User: What is the target, and where does this antibody Fv meet it?

Target: MREIVFYESDLGNKPVEEFLDNLDPAPRAKVVRTLELLRAQHIVPSKFWQKLSGTNLWELRVEYAGNIYRLLAATAKGNRVILVHGFQKKSQKTPRQDMEIAEQRQKGYLQTHGYL

Starting design: VH: QVQLQQSDAELVKPGASVKISCKASGYTSKSHHIHWAKQKPEQGLEWIGYIHLETGITKYNEKFKGKATLTADKSSSTAYMQLNSLTSEDSAVYFCKRTRDDHWGQGTTLTVSS VL: DIQMTQSPASLSVSVGETVTITCRASENINQELAWYQQKQGKSPQLLVYAADNLADGVPSRFSGSGSGTQYSLKINSLQSEDFGSYYCQHAIILPHTFGGGTRLEIK

Predicted complex (target, then binder):
């Protein structure tokens, strides 16, 4: 089983929780259900959960009503999955800007909490 | 409620070492990271590093590696910073701070003088 | 390391005026920025965390804003107790560097 952690910055920013709170109820509910699958299931289909090539990030991908909702995640000790960035884009490929935000948050989180 | 109490001001000679303490009282569920910063008179602030009180794990600003050594006693919730091979450039006020706390420690003035 | 450029370095203003202090980061810090106030001879005190969140007990005449690399602290209707020094600090990655500071003086 995985421990799902929502990234909280050293200064108290909670960007993924904010992203989810700004979604309409129906797509939010589907994202939450998919996160519960990720938490509870030993094997998760790659259409929902895959490592991004050339990075140390993973992506949870949720489709709802023609929209694609994406959560970028870091992994850490203790089977932690740290959700570092959420966004909604029509592009199938993860945009460079969203990757850079996620990688920066991953670096900061691991520097202060990776060993916990 | 949470208070960071630092040790008293120090007057020391060049070449000596000093150990500054930072005791956390009023324990909370807030972060166990204690950060340290340096402020020379009429100058800005420099981040020195942190220590995690429970694990003892440290991270340093590269500038302060070899100058500063951070330790902790988790049973007393006290962090320590030792400064070695003191010179006049080490004369400053040193602060400790908990991650996400509103208040810093009161500061410890170090004067290095012959 | 991420450099923080704070301006102005000093400012002389009167009670009742509005003041804006800025910080520019050398790379994106994603709103991981704090503002501190420091009175002479005292430790810094948190004013704003996470770029735009007012710390508890801080008067509403203070506000923070910004994103990416550009951030501001605004003080509306300056009061006599607001004079002192102000610092920004980022906390996105180590080291957590500070801006050079702004001395706010009474005119």
């Amino acid at each position: 089983m995985r421990e799902i952690v929502f990234y909280e910055s050293d200064l108290g920013n909670k960007p993924v929780e904010e992203f989810l709170d700004n979604l309409d109820p129906a797509p939010r509910a589907k994202v939450v259900r998919t996160l519960e699958l990720l938490r509870a299931q030993h094997i998760v289909p790659s259409k929902f959960w895959q490592k991004l090539s050339g990075t140390n990030l993973w992506e949870l991908r949720v489709e709802y009503a023609g929209n694609i909702y994406r959560l970028l995640a870091a992994t850490a000790k203790g089977n932690r999955v740290i959700l570092v960035h959420g966004f909604q884009k029509k592009s199938q490929k993860t945009p460079r800007q969203d990757m850079e935000i996620a990688e920066q948050r991953q670096k900061g989180y691991l520097q202060t909490h990776g060993y916990l | 409620q949470v208070q960071l109490q630092q040790s008293d001001a120090e007057l020391v000679k060049p070449g000596a070492s000093v150990k500054i303490s930072c005791k956390a009282s009023g324990y909370t569920s807030k972060s166990h990271h204690i950060h340290w910063a340096k402020q020379k008179p009429e100058q800005g602030l420099e981040w020195i590093g942190y220590i995690h009180l429970e694990t003892g794990i440290t991270k340093y600003n590269e500038k302060f590696k070899g100058k500063a050594t951070l330790t902790a006693d988790k049973s007393s919730s006290t962090a320590y910073m030792q400064l070695n091979s003191l010179t006049s450039e080490d004369s400053a006020v040193y602060f400790c701070k908990r991650t996400r706390d509103d208040h810093w420690g009161q500061g410890t003035t170090l004067t290095v003088s012959s | 390391d991420i450099q923080m450029t704070q301006s102005p370095a000093s400012l002389s203003v009167s009670v009742g005026e509005t003041v804006t202090i800025t910080c520019r980061a050398s790379e994106n810090i994603n709103q991981e920025l704090a503002w501190y106030q420091q009175k002479q001879g005292k430790s810094p005190q948190l004013l704003v965390y996470a770029a735009d969140n007012l710390a508890d007990g801080v008067p509403s005449r203070f506000s923070g804003s910004g994103s990416g690399t550009q951030y501001s602290l605004k003080i509306n209707s300056l009061q006599s107790e607001d004079f002192g020094s102000y610092y920004c600090q980022h906390a996105i990655i180590l080291p957590h560097t500070f801006g050079g500071g702004t001395r706010l003086e009474i005119k």

Advisor: It is a RelE/ParE family toxin of a type II toxin-antitoxin system, from Verrucomicrobiota. The site centers on a loop from Tyr7 to Asn13, a helical stretch from Ile101 to His113, and the tail residues Tyr115 and Leu116. Numbering is sequential along each chain, rather than by an antibody scheme. All structures and effects here come from a prediction model, so real binding may differ.

User: What happens with VL A50Y and VL I93N?

Advisor: VL Ala50 rests against target Asn13, and VL Ile93 against target Lys107. This mutant is far less likely to bind, by the model, so the start remains the working design. No reliable pose emerges. Tyrosine may crowd the target loop, or asparagine may give up nonpolar packing, but the effects cannot be separated.

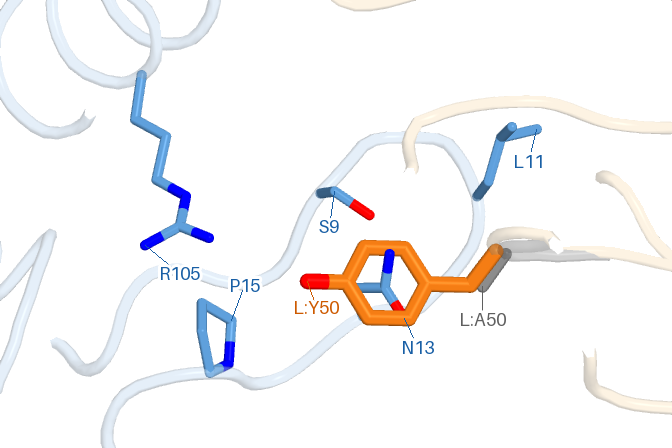
VL A50Y is overlaid on the earlier pose, with the old side chain gray, the new one orange, and target residues including Leu11 and Asn13 blue. These views use one predicted model apiece and draw its polar contacts as dashes; the description keeps to bonds found in a majority of the models.

User: And VH Y50V with VH T55P?

Advisor: VH Tyr50 hydrogen-bonds to the target's Gln111 backbone and Tyr115 and lies against Thr112, while VH Thr55 only grazes the tail. The pair is a predicted loss and is dropped. Pro55 meets target Leu116, but Val50 has no stable contact, and VH His33 loses target His113 and Tyr115. Valine is probably too short to replace the ring, though proline may also contribute.

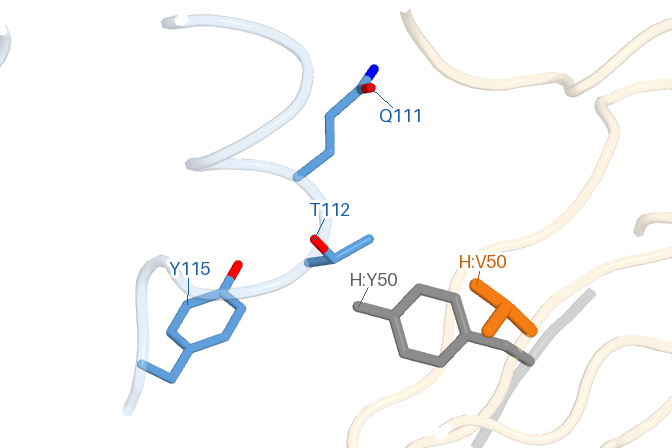
VH Y50V is shown with target Gln111, Thr112 and Tyr115.

User: What about VH R100Y with VL A50L?

Advisor: VH Arg100, in CDR-H3, forms a salt bridge with target Glu8 and touches Asp10 and Leu11; VL Ala50 touches target Asn13. These mutations are predicted to impair binding severely and are set aside. The model cannot place the mutant with confidence. A lost charge pair, crowding at VL 50, or both could be responsible.

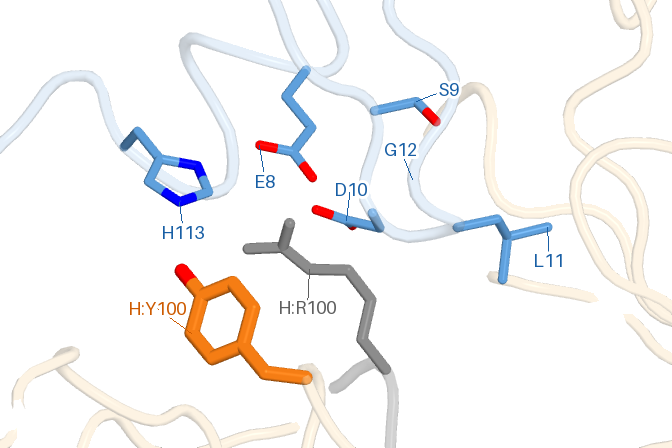
VH R100Y is overlaid on the earlier pose beside target Glu8, Asp10 and Leu11.

User: How do VH I57F and VH T99W fare?

Advisor: VH Ile57 lies against target Tyr115, and VH Thr99 against target Asp10. The pair is predicted to be harmless but no better, so it is not kept. Both contacts persist and Trp99 adds a hydrogen bond to the Asp10 backbone, while VH Tyr50 loses its bond to target Tyr115 and VH Arg100 leaves target Leu11. These changes may cancel out.

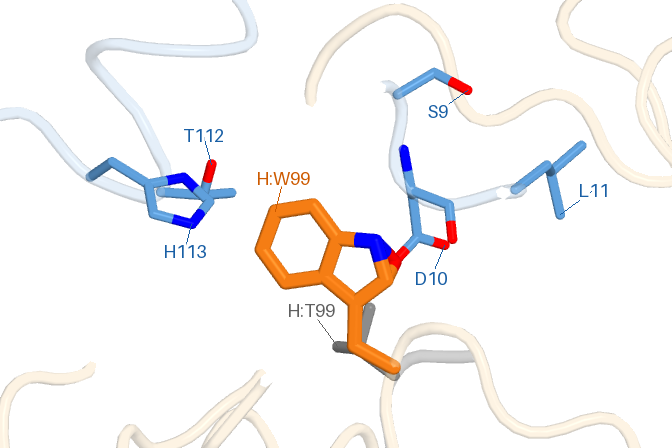
VH T99W appears with target Asp10, Thr112 and His113.

User: What of VH T55R with VL Y49L?

Advisor: VH Thr55 brushes target Tyr115 and Leu116, and the framework residue VL Tyr49 just reaches target Leu11. By the model, this mutant is less likely to bind, and it is dropped. Arg55 settles against Leu116 and Leu49 against Leu11, but VH Tyr50 loses its hydrogen bond to Tyr115. That bond also disappears in the previous mutant, so the contacts do not explain the result.

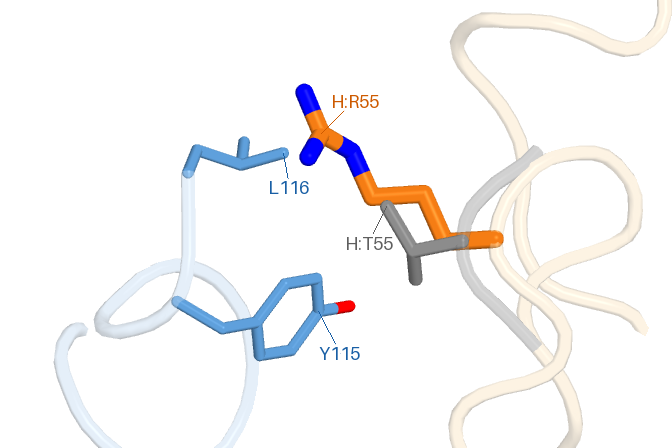
VH T55R is shown near target Tyr115 and Leu116.

User: And VL A91S alone?

Advisor: VL Ala91, in CDR-L3, sits against target Leu11. The mutation is predicted to be harmful, so alanine stays. Ser91 only skims target Asp10 and Leu11, and VH Arg100 also loses Leu11. A polar hydroxyl probably suits that nonpolar side chain less well than a methyl does.

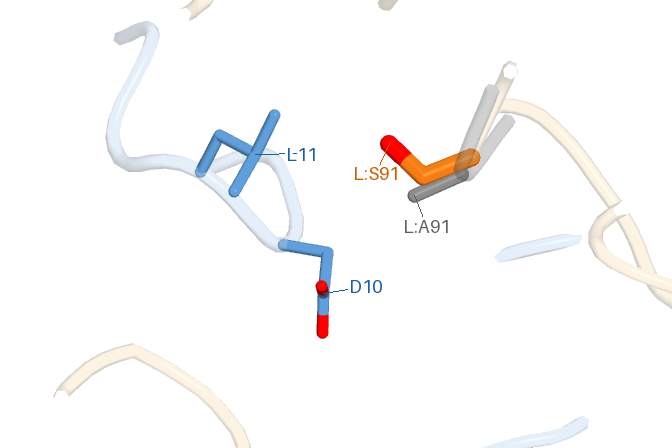
VL A91S is shown beside target Asp10 and Leu11.

User: What does VL E32D do?

Advisor: VL Glu32, in CDR-L1, touches and hydrogen-bonds to target Ser9 and Asn13. Shortening it is a predicted gain, and Asp32 enters the working design. It keeps only the Ser9 bond, but backbone hydrogen bonds appear between VH Arg100 and target Asp10 and between VL Asn30 and target Asn13. Although Arg100 leaves target Leu11, the shorter acid may let the loop seat better.

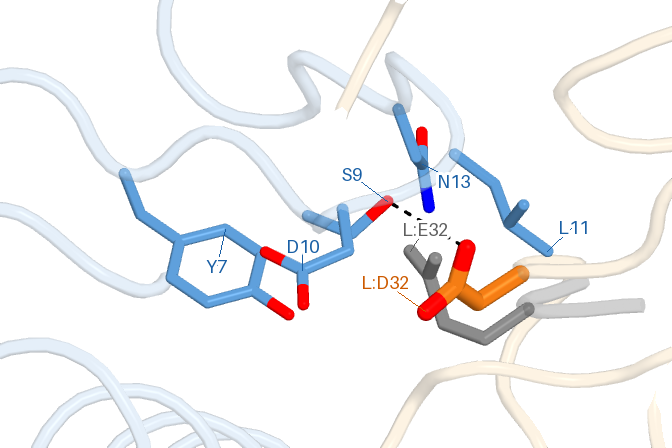
VL E32D appears with target Ser9, Asp10 and Asn13.

User: What about VH H33N?

Advisor: VH His33 hydrogen-bonds to the target's Thr112 backbone and Tyr115, and leans on its His113. Predicted binding is about unchanged, and histidine stays. Asn33 retains only the Thr112 bond, while VH Tyr50 and His52 shed some tail contacts. A polar group reaching that backbone may be enough here.

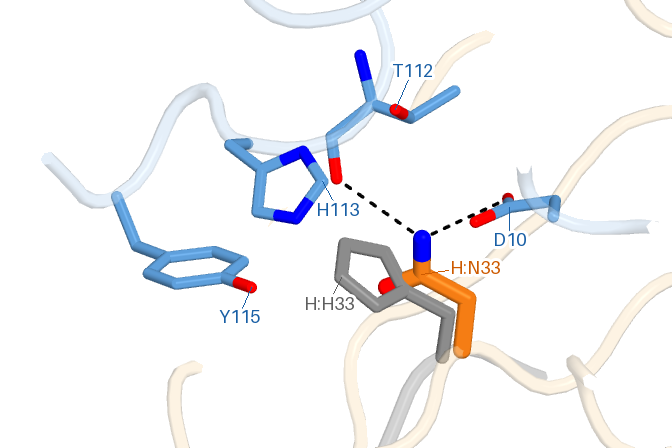
VH H33N is shown with target Thr112, His113 and Tyr115.

User: And VH R100G with VL N30D?

Advisor: VH Arg100 holds target Glu8 and Asp10, while VL Asn30 touches target Ile101 and hydrogen-bonds to Gln104 and Asn13. The result is a large predicted loss, and neither mutation is kept. Gly100 preserves the backbone bond to Asp10 but loses the Glu8 salt bridge. Asp30 trades its hydrogen bonds for a salt bridge with target Arg105, and packing around target Tyr115 thins. New contacts apparently fail to compensate, though neither mutation can be singled out.

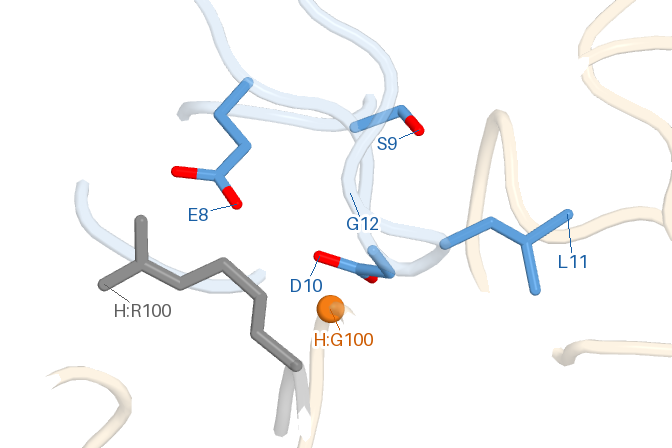
VH R100G is shown beside target Glu8, Asp10 and Leu11.

User: How about VH I57F with VL N53K?

Advisor: VH Ile57 touches target Tyr115, whereas VL Asn53, in CDR-L2, has no lasting target contact. Together the mutations are predicted to improve binding, and both join the working design. Phe57 stays against Tyr115, Lys53 forms a salt bridge with target Glu18, and VL Gln89 reaches target Leu11. Hydrogen bonds from VH Tyr50 to target Tyr115 and VL Asn30 to target Asn13 lapse. The new charge pair is a plausible reason, but neither mutation is tested alone.

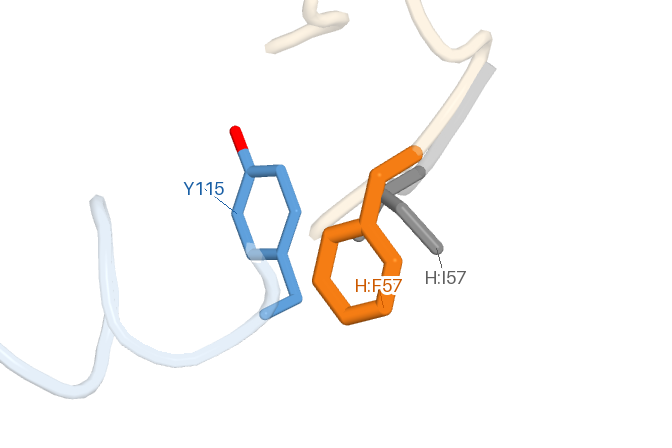
VH I57F appears next to target Tyr115.

User: What happens with VH Y50F and VL N28G?

Advisor: VH Tyr50 hydrogen-bonds to the target's Gln111 backbone and contacts Thr112 and Tyr115; VL Asn28 bonds through its backbone to target Gln104. The mutant is about as likely to bind, by the model, and is not adopted. Phe50 keeps only Thr112, VH His33 gains target Asp10, and Gly28 retains its bond, which needs no side chain. Given the earlier valine mutant, the ring at VH 50 may matter more than its hydroxyl.

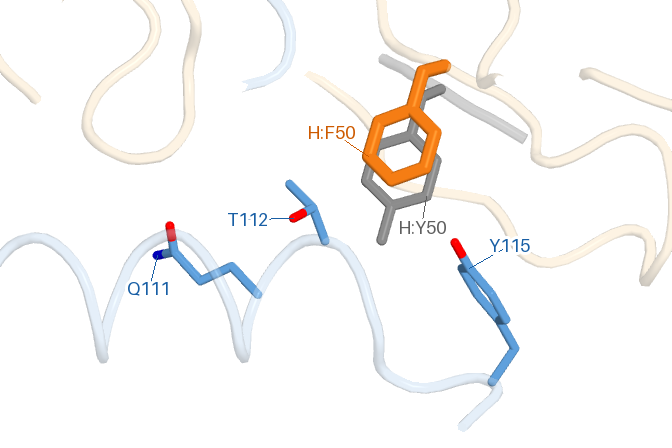
VH Y50F is shown with target Gln111, Thr112 and Tyr115.

User: And VH T99F with VL I93V?

Advisor: VH Thr99 contacts target Asp10, and VL Ile93 contacts target Lys107. The predicted effect is neutral, leaving the working design as it is. Both replacements keep those partners, though VL Gln89 loses target Leu11. VH 99 again seems to have room for a ring, and valine appears to offer enough nonpolar surface.

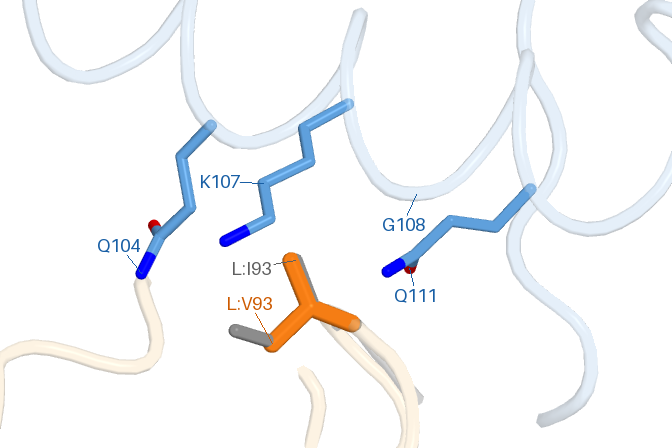
VL I93V appears with target Gln104, Lys107 and Gln111.

User: What does VL K53R do?

Advisor: VL Lys53 pairs with target Glu18. The swap is predicted to be harmless, with no gain, so lysine stays. Arg53 makes the same salt bridge, suggesting that either long, positive side chain serves.

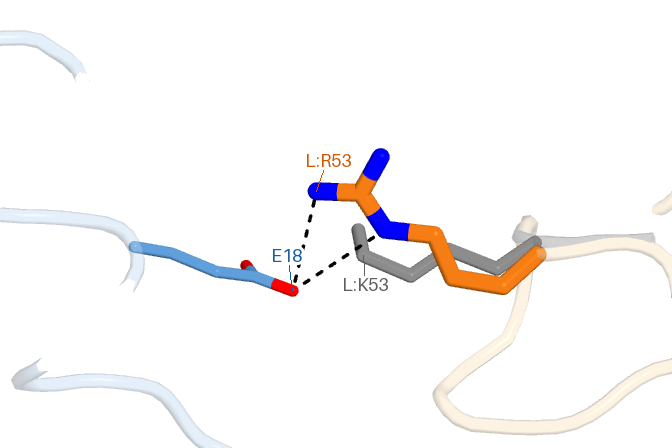
VL K53R is shown beside target Glu18.

User: What about VL D32W?

Advisor: VL Asp32 hydrogen-bonds to target Ser9. Tryptophan is predicted to be very harmful and is rejected. There is no dependable pose to inspect, but the bulky, uncharged ring probably cannot fit where a short acid meets the loop.

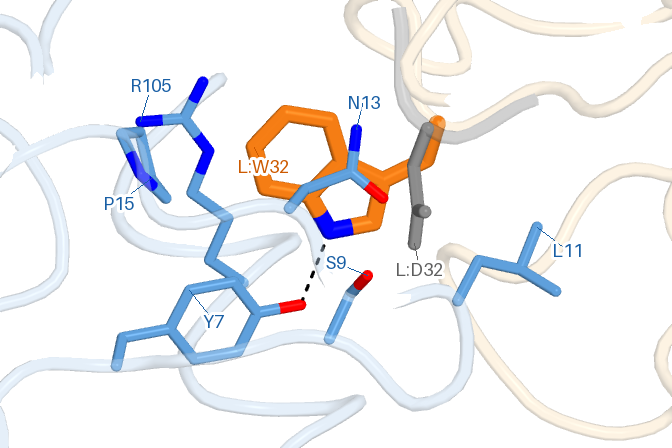
VL D32W is overlaid on the earlier pose near target Ser9, Asn13 and Arg105.

User: And VL D32Q?

Advisor: Again the starting point is VL Asp32 bonded to target Ser9. This mutant is much less likely to bind, by the model, so aspartate stays. Gln32 touches Ser9 but hydrogen-bonds to target Tyr7 instead. Backbone bonds form elsewhere, yet VH His35 loses target Asp10 and VL Gln89 loses target Leu11. Since the similarly sized glutamate also trails aspartate, short length seems to matter, and negative charge may too.

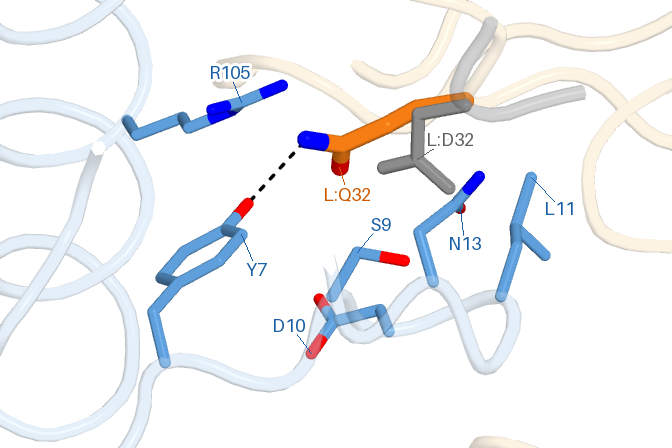
VL D32Q appears with target Tyr7, Ser9 and Asp10.

User: Which design comes out best overall?

Advisor: The one carrying VH I57F, VL E32D and VL N53K. By the model, it is far more likely to bind than the start, and its interface is confidently predicted.

Final design: VH: QVQLQQSDAELVKPGASVKISCKASGYTSKSHHIHWAKQKPEQGLEWIGYIHLETGFTKYNEKFKGKATLTADKSSSTAYMQLNSLTSEDSAVYFCKRTRDDHWGQGTTLTVSS VL: DIQMTQSPASLSVSVGETVTITCRASENINQDLAWYQQKQGKSPQLLVYAADKLADGVPSRFSGSGSGTQYSLKINSLQSEDFGSYYCQHAIILPHTFGGGTRLEIK

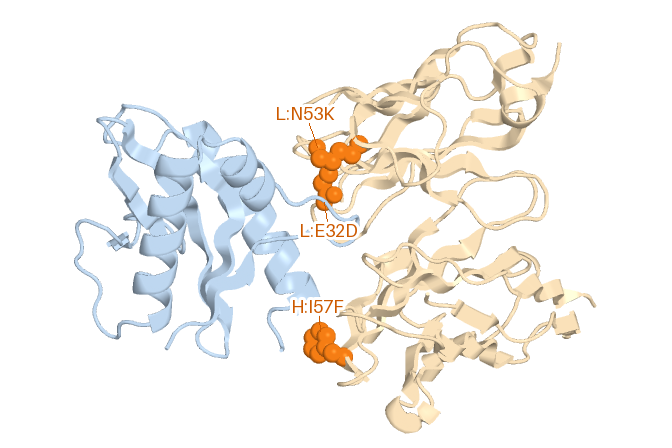
The whole final complex shows the target in pale blue and the binder in pale orange, with side chains that differ from the start as orange spheres.

User: What does this target want from a binder?

Advisor: At the target's loop, the predictions favor a short acid at VL 32 facing Ser9 and a small nonpolar residue at VL 91 against Leu11. Paired mutations suggest, less firmly, keeping VH Arg100 for target Glu8 and VL Ala50 beside target Asn13, and placing lysine or arginine at VL 53 for target Glu18.

Along the helix and tail, they favor an aromatic ring at VH 50, a hydrogen-bonding side chain at VH 33, and nonpolar residues at VH 57 and VL 93. VH 99 and VL 28 appear tolerant.

They disfavor tryptophan or glutamine at VL 32 and serine at VL 91. Larger residues at VL 50 and replacements of VH Arg100 or VH Thr55 also warrant caution, since each appears only in paired mutants with a predicted loss.